# Reading a nanobody interface on a bacterial thiamine-phosphate synthase enzyme

The surface covered by this nanobody centers on a single helix of a bacterial secondary thiamine-phosphate synthase enzyme. Acidic side chains project from the middle of the helix, a tryptophan and an arginine sit toward one end, and strands and a loop form the flanks.

Target sequence: MPRLVGPEQSRLDTFTGSLSYASSSRGEFIDITGDVSDLVWRSGVRNGIVHVHSWHTTAAIRVNENEPLLMDDFRRMLDRLAPPGGYEHDDMERRVGVPPDEPRNGHSHCQHLLLSSSESLPVQERQLLLGPWQRVFLIELDSPRQRQVTVQVAGM

Starting nanobody sequence: QVQLQESGGGLVQAGGSLRLSCAASGTTLSLESTGWYRQAPGKEREFVATIFTSGSTEYADSVKGRFTISRDNAKNTVYLQMNSLKPEDTAVYYCAVVYVGPGVTRYWGQGTQVTVSS

All structures are computed, and each effect on binding reflects a prediction model's assessment of the interface, not a measurement. Numbering runs sequentially along each chain and follows no antibody scheme.

The target helix presents T33, G34, D35, S37, D38, L39, W41 and R42. The nanobody's CDR2 reaches from this helix to the strand carrying target L19 to A22, while CDR3 extends toward target P132 and R135. Nanobody framework residues Y37, F47 and W108 cover the W41 and R42 end of the helix.

Each variant is compared with the parent sequence, the best design up to that point. Substitutions are always in the nanobody.

## V104->M

V104 in CDR3 only grazes target T33, S37 and L130. With methionine here, the variant is predicted to bind far worse.

M104 rests against target T33, but nanobody S33, T50 and V98 lose contacts with target D35, D38 and G34, respectively. The longer side chain may shift the nanobody's seating on the helix.

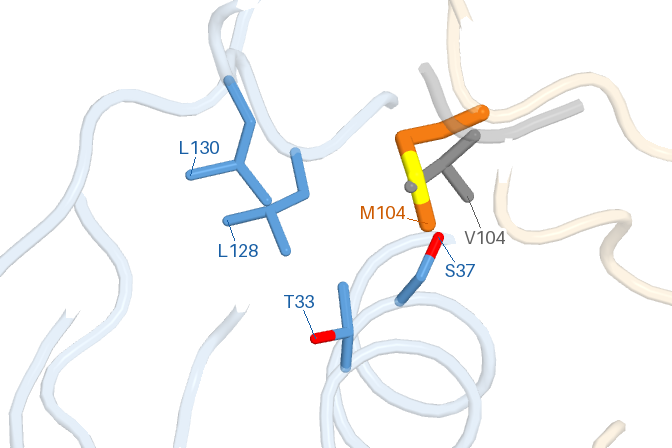
V104->M beside target T33, S37, L128 and L130, with the old side chain gray, the new one orange and target residues blue. These views use one predicted model apiece and draw its polar contacts as dashes; a bond that most other predictions lack is treated as absent in the text.

## T53->R and E58->D

In CDR2, T53 lies against target D35 and hydrogen-bonds to it through both backbone and side chain, while E58 forms a salt bridge with target R42. The double substitution ranks far lower.

The model cannot place this variant reliably. Arginine may be too bulky despite its complementary charge, and aspartate may be too short for the salt bridge, but the two effects cannot be separated.

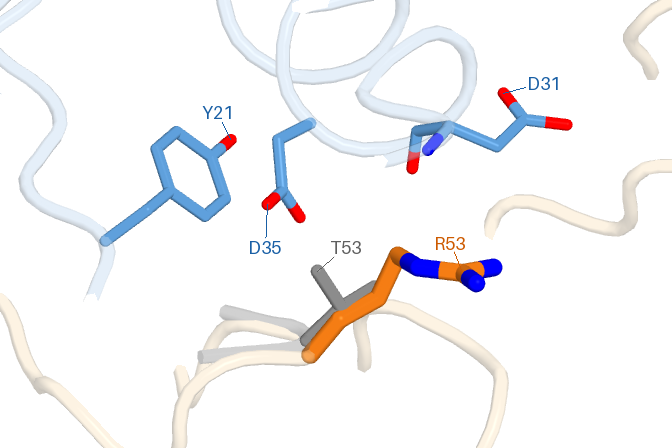
T53->R overlaid on the parent pose, near target Y21, D31 and D35.

## R106->S

R106 in CDR3 forms a salt bridge with target D38 and leans on target W41. The calculation strongly disfavors serine.

No dependable binding geometry emerges. Arginine combines a positive tip with a long stem that can lie along an aromatic ring, and serine probably replaces neither function.

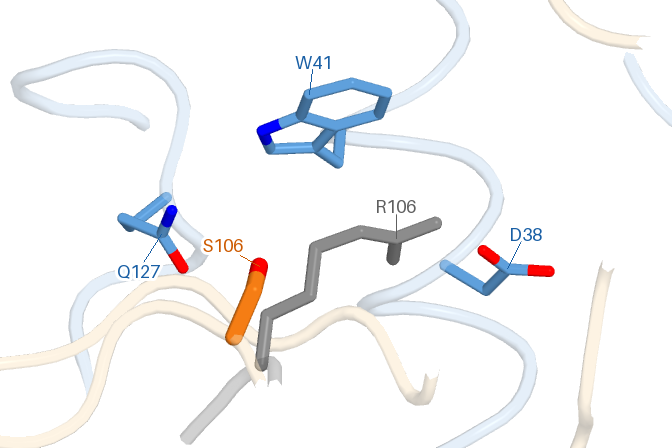
R106->S overlaid on the parent pose, near target D38, W41 and Q127.

## V98->R and P102->I

Within CDR3, V98 sits against target G34 and D38, and P102 brushes target P132 and R135. Together, these substitutions are predicted to impair binding severely.

The placement of the nanobody becomes uncertain. Arginine could crowd the helix, or removing proline could loosen the loop; neither substitution is tested alone.

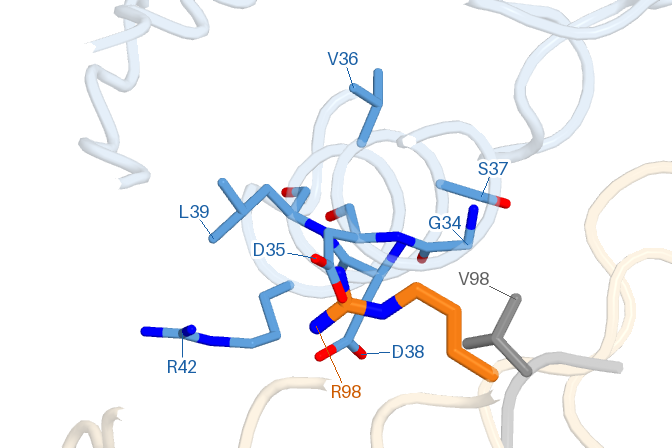
V98->R overlaid on the parent pose, near target G34 through L39 and R42.

## T28->I

T28 in CDR1 has no persistent contact with the target. The isoleucine variant ranks about the same, and the parent sequence is kept.

I28 also stays clear of the target, which plausibly explains the indifference. Nanobody T53 loses some packing against target D35 without evident cost.

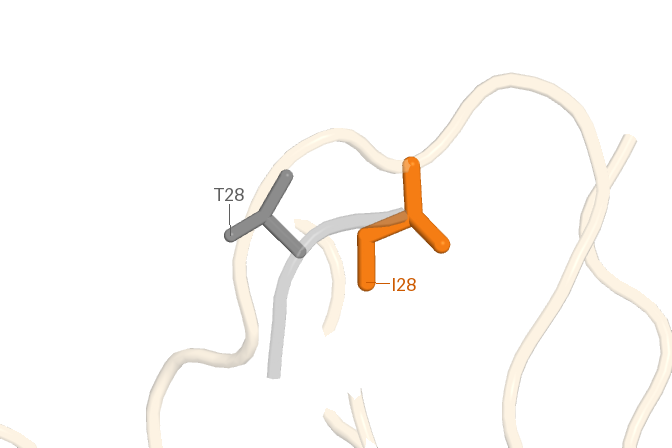
T28->I with the parent overlaid on the variant's pose and no target residue close enough to draw.

## S54->N

S54 in CDR2 hydrogen-bonds to the backbone of target S20 and touches target Y21. Asparagine ranks worse.

N54 keeps both interactions, so the local contacts do not explain the result. Farther away, nanobody S33 loses its contact with target D35, possibly reflecting a small shift in position.

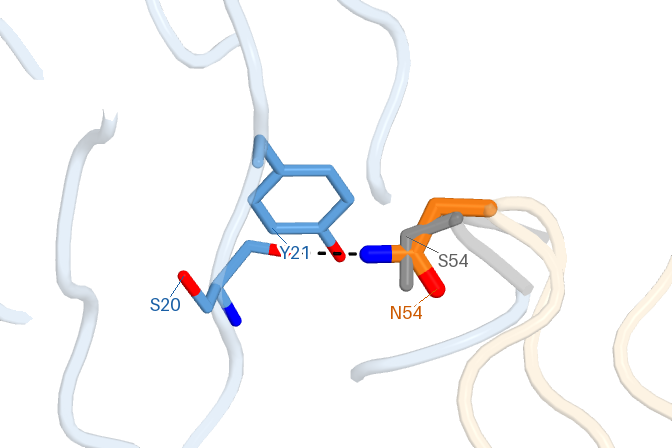
S54->N beside target S20 and Y21.

## S33->A

Nanobody S33, in CDR1, contacts target D35 and D38 and donates a hydrogen bond to D38. Alanine is predicted to improve binding, and it enters the parent sequence.

A33 still sits against target D38, without the hydrogen bond. That aspartate has other polar partners in nanobody T50 and R106, so the serine hydroxyl may not repay the cost of shedding its water. A hydrogen bond is not automatically a net gain.

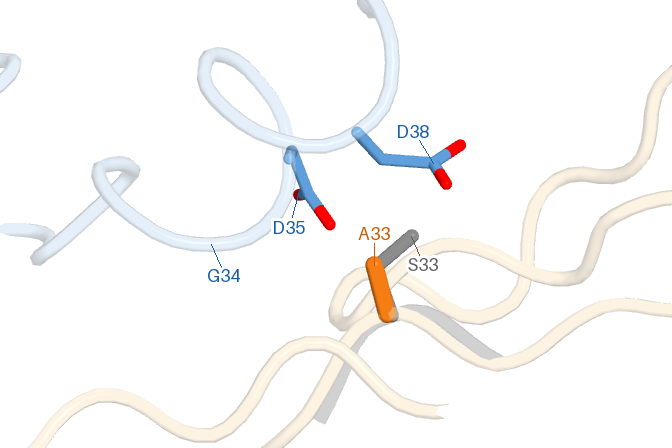
S33->A beside target G34, D35 and D38.

## G101->E

The backbone of G101 in CDR3 hydrogen-bonds to target R135. Placing glutamate here makes the design rank far worse.

E101 makes only glancing contact with target R135 and forms no salt bridge. The backbone bond passes to nanobody V100, and nanobody V98 gains contact with target S37. Glycine probably permits a loop shape that glutamate disturbs.

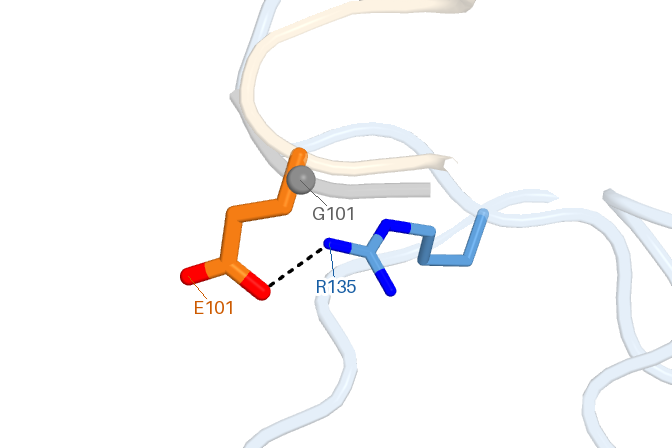
G101->E beside target R135.

## T53->S

This substitution removes a methyl group from T53, the CDR2 residue that touches and hydrogen-bonds to target D35. The variant is predicted to bind much worse.

Its position on the target is too uncertain for contacts to be read. Serine retains the hydroxyl, so the loss may involve packing or loop shape in this particular parent sequence.

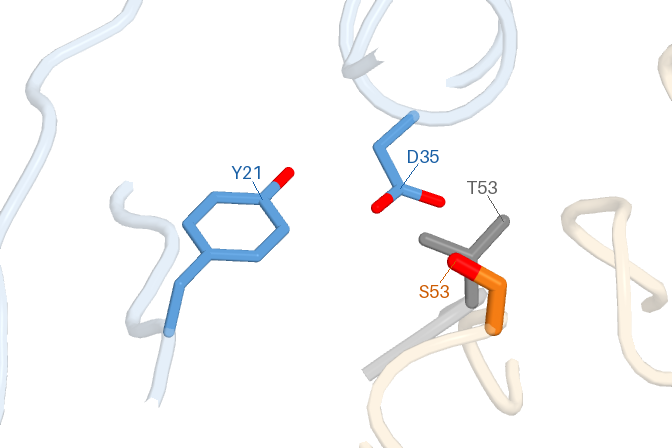
T53->S overlaid on the parent pose, near target Y21 and D35.

## F52->I

F52 in CDR2 lies across target L19, D35 and L39, where strand meets helix. Isoleucine is heavily disfavored by the calculation.

The model finds no convincing arrangement of the complex. Although both side chains are hydrophobic, branched isoleucine probably cannot cover the two leucines as a broad, flat ring does.

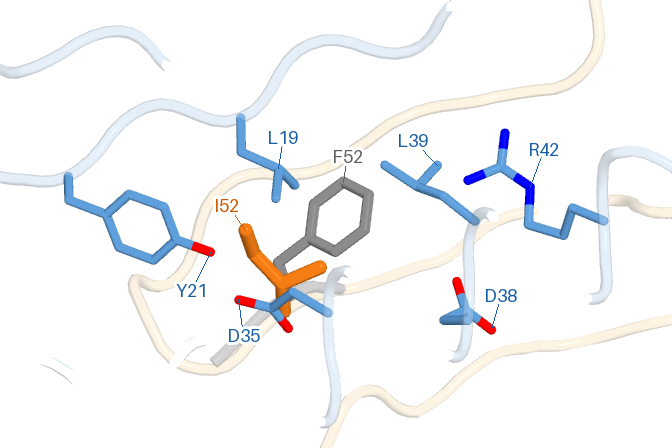
F52->I overlaid on the parent pose, near target L19, Y21, D35, D38, L39 and R42.

## S54->Q and G103->P

S54 bonds to the backbone of target S20 and touches target Y21. In the current parent, G103 of CDR3 only skims target P132. The pair ranks higher, and both substitutions are carried forward.

Q54 stays against target Y21 and now hydrogen-bonds to the backbone of target A22, a partner that the shorter asparagine did not engage. P103 itself makes little contact, but neighboring P102 settles against target P132 and W133. Glutamine's reach and a stiffer CDR3 are both plausible contributors, and neither can be credited alone.

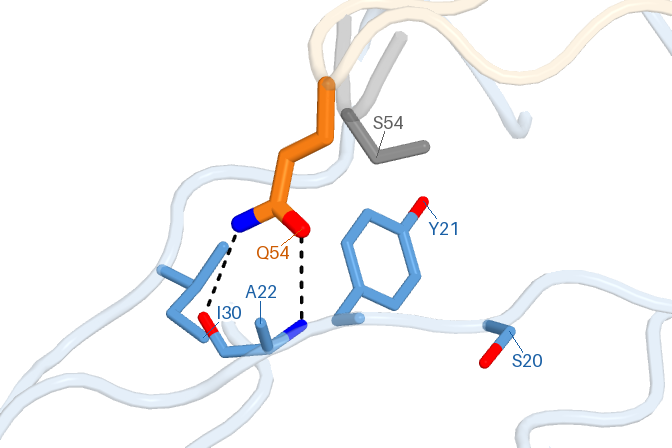
S54->Q beside target S20, Y21, A22 and I30.

## A33->E

In the current parent, A33 touches target D35 and D38. Glutamate at this position is predicted to impair binding.

E33 adds contact with target G34 but brings its negative charge close to target D38. Nanobody T50 loses its hydrogen bond to that aspartate, while nanobody V100 gains a backbone bond to target R135. Charge repulsion likely outweighs the added contact.

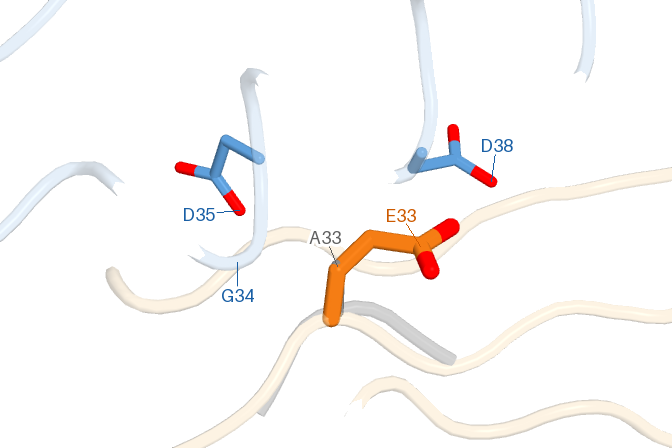
A33->E beside target G34, D35 and D38.

## L31->K

L31 in CDR1 makes no lasting contact with the target. The calculation favors lysine, which joins the parent sequence.

K31 makes no lasting contact either, so direct interactions do not account for the gain. A longer-range attraction to the acidic target surface is one possibility.

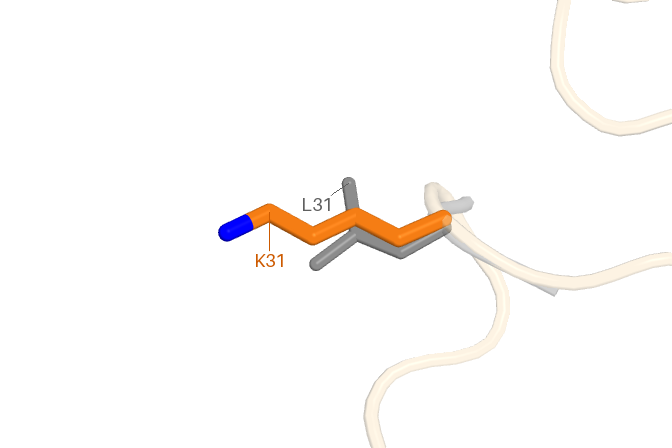
L31->K, with no target residue close enough to draw.

## T53->S with K31, Q54 and P103 present

T53 still touches target D35 and hydrogen-bonds to it through backbone and side chain. In this parent, serine leaves the ranking essentially unchanged, and threonine is retained.

S53 preserves the hydrogen bonds but loses the packing, and nanobody V104 loses contact with target R135. The same substitution was very costly earlier, so the intervening changes may have made the interface less dependent on the methyl group.

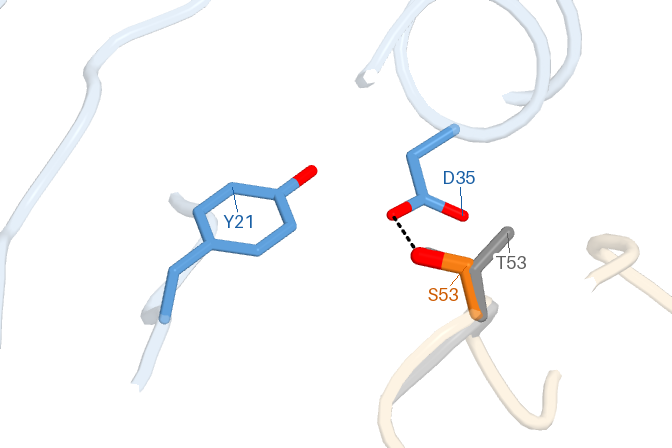
T53->S beside target Y21 and D35.

## V104->Y

V104 now nestles against target T33 and R135. The tyrosine variant ranks far lower.

Y104 contacts target S37 and Q127 instead, and nanobody G101 loses its backbone bond to target R135. As with methionine, a larger side chain seems to disrupt interactions beyond its own position.

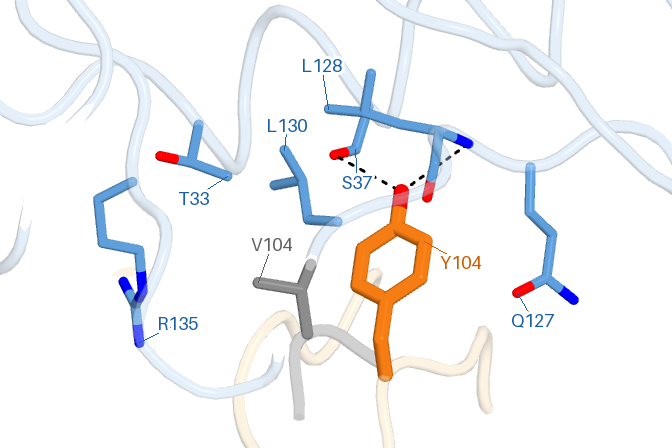
V104->Y among target T33, S37, Q127, L128, L130 and R135.

## E32->H

E32 in CDR1 has no consistent partner on the target. Replacing it with histidine is predicted to impair binding greatly.

H32 has no such partner either, leaving the result unexplained by interface contacts. Glutamate might help support the nanobody's own loop structure.

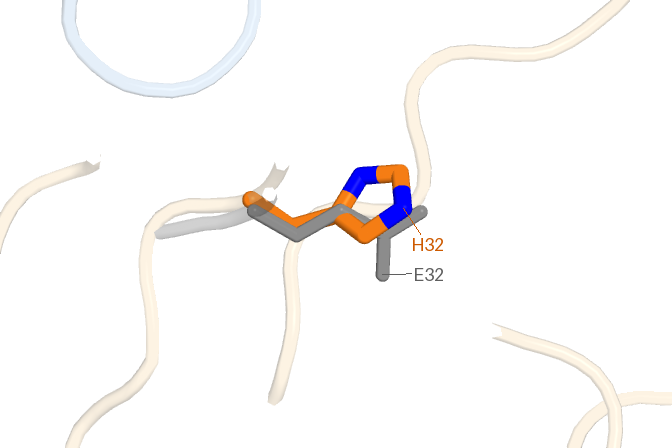
E32->H, with no target residue close enough to draw.

## G101->E with K31, Q54 and P103 present

G101 still offers its backbone to target R135, now in a loop containing P103. Glutamate ranks worse, though less dramatically than before.

E101 hardly reaches target R135. Nanobody V100 again takes over the backbone bond, and both V100 and V104 lose their packing against that arginine. Results in two backgrounds suggest that loop geometry matters more here than complementary charge.

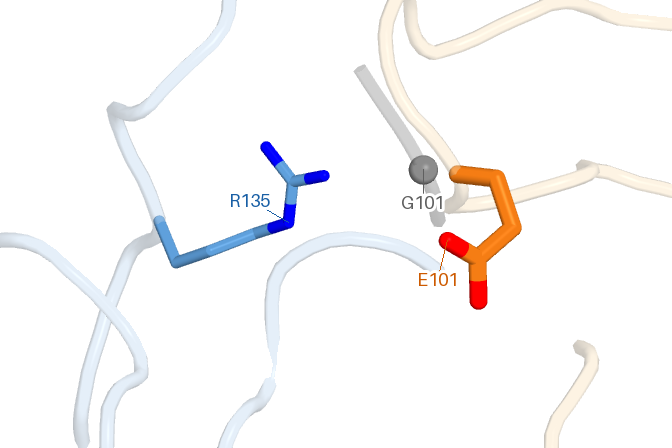
G101->E beside target R135.

## T53->S and V104->P

T53 engages target D35 through packing and hydrogen bonds, while V104 touches target T33 and R135. This combination is predicted to bind worse.

S53 keeps only the hydrogen bonds, P104 contacts only target T33, and nanobody V100 gains a backbone bond to target R135. Because T53->S alone is neutral in this parent, proline is the likelier cause, although the substitutions could interact.

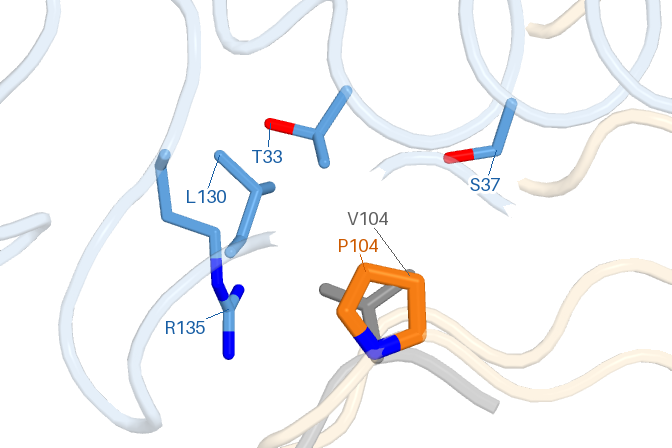
V104->P beside target T33, S37, L130 and R135.

## The resulting design

The best design carries L31->K, S33->A, S54->Q and G103->P. It ranks far higher than the starting nanobody, and its interface is predicted with confidence.

Final nanobody sequence: QVQLQESGGGLVQAGGSLRLSCAASGTTLSKEATGWYRQAPGKEREFVATIFTQGSTEYADSVKGRFTISRDNAKNTVYLQMNSLKPEDTAVYYCAVVYVGPPVTRYWGQGTQVTVSS

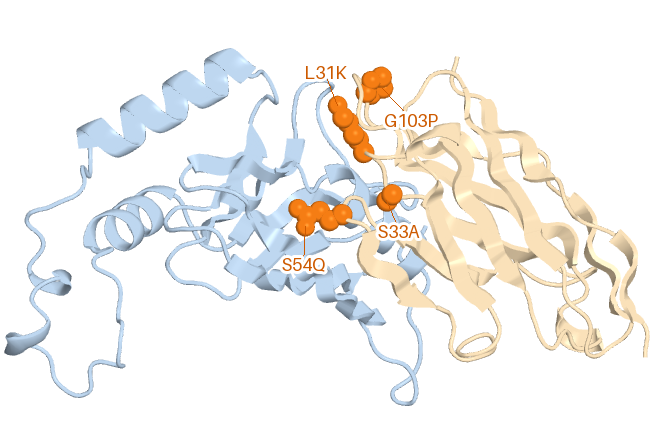
The final complex, with the target pale blue, the nanobody pale orange and side chains that differ from the start as orange spheres.

## What this target wants from a binder

The predictions favor a binder built around the helix's aspartates. Target D38 takes a salt bridge from nanobody R106 and hydrogen bonds from Y37 and T50, with small, uncharged alanine preferred beside it at nanobody position 33. Target D35 pairs with the backbone and hydroxyl of nanobody T53, where serine is tolerated only in some backgrounds.

Aromatic side chains cover the nonpolar surfaces: nanobody F52 over target L19 and L39, Y37 and W108 against target W41, and F47 against target R42, which also pairs with nanobody E58.

On the flanks, the calculation favors nanobody Q54 and P103 as a pair, along with a CDR3 that keeps G101 and compact valines at 98, 100 and 104 against the helix and target R135. In CDR1, it prefers K31 and E32 despite their lack of steady target contacts.

The predictions argue against negative charge beside target D38, bulk at nanobody position 104, glutamate in place of G101, and giving up the ring of F52 or the long, charged side chain of R106.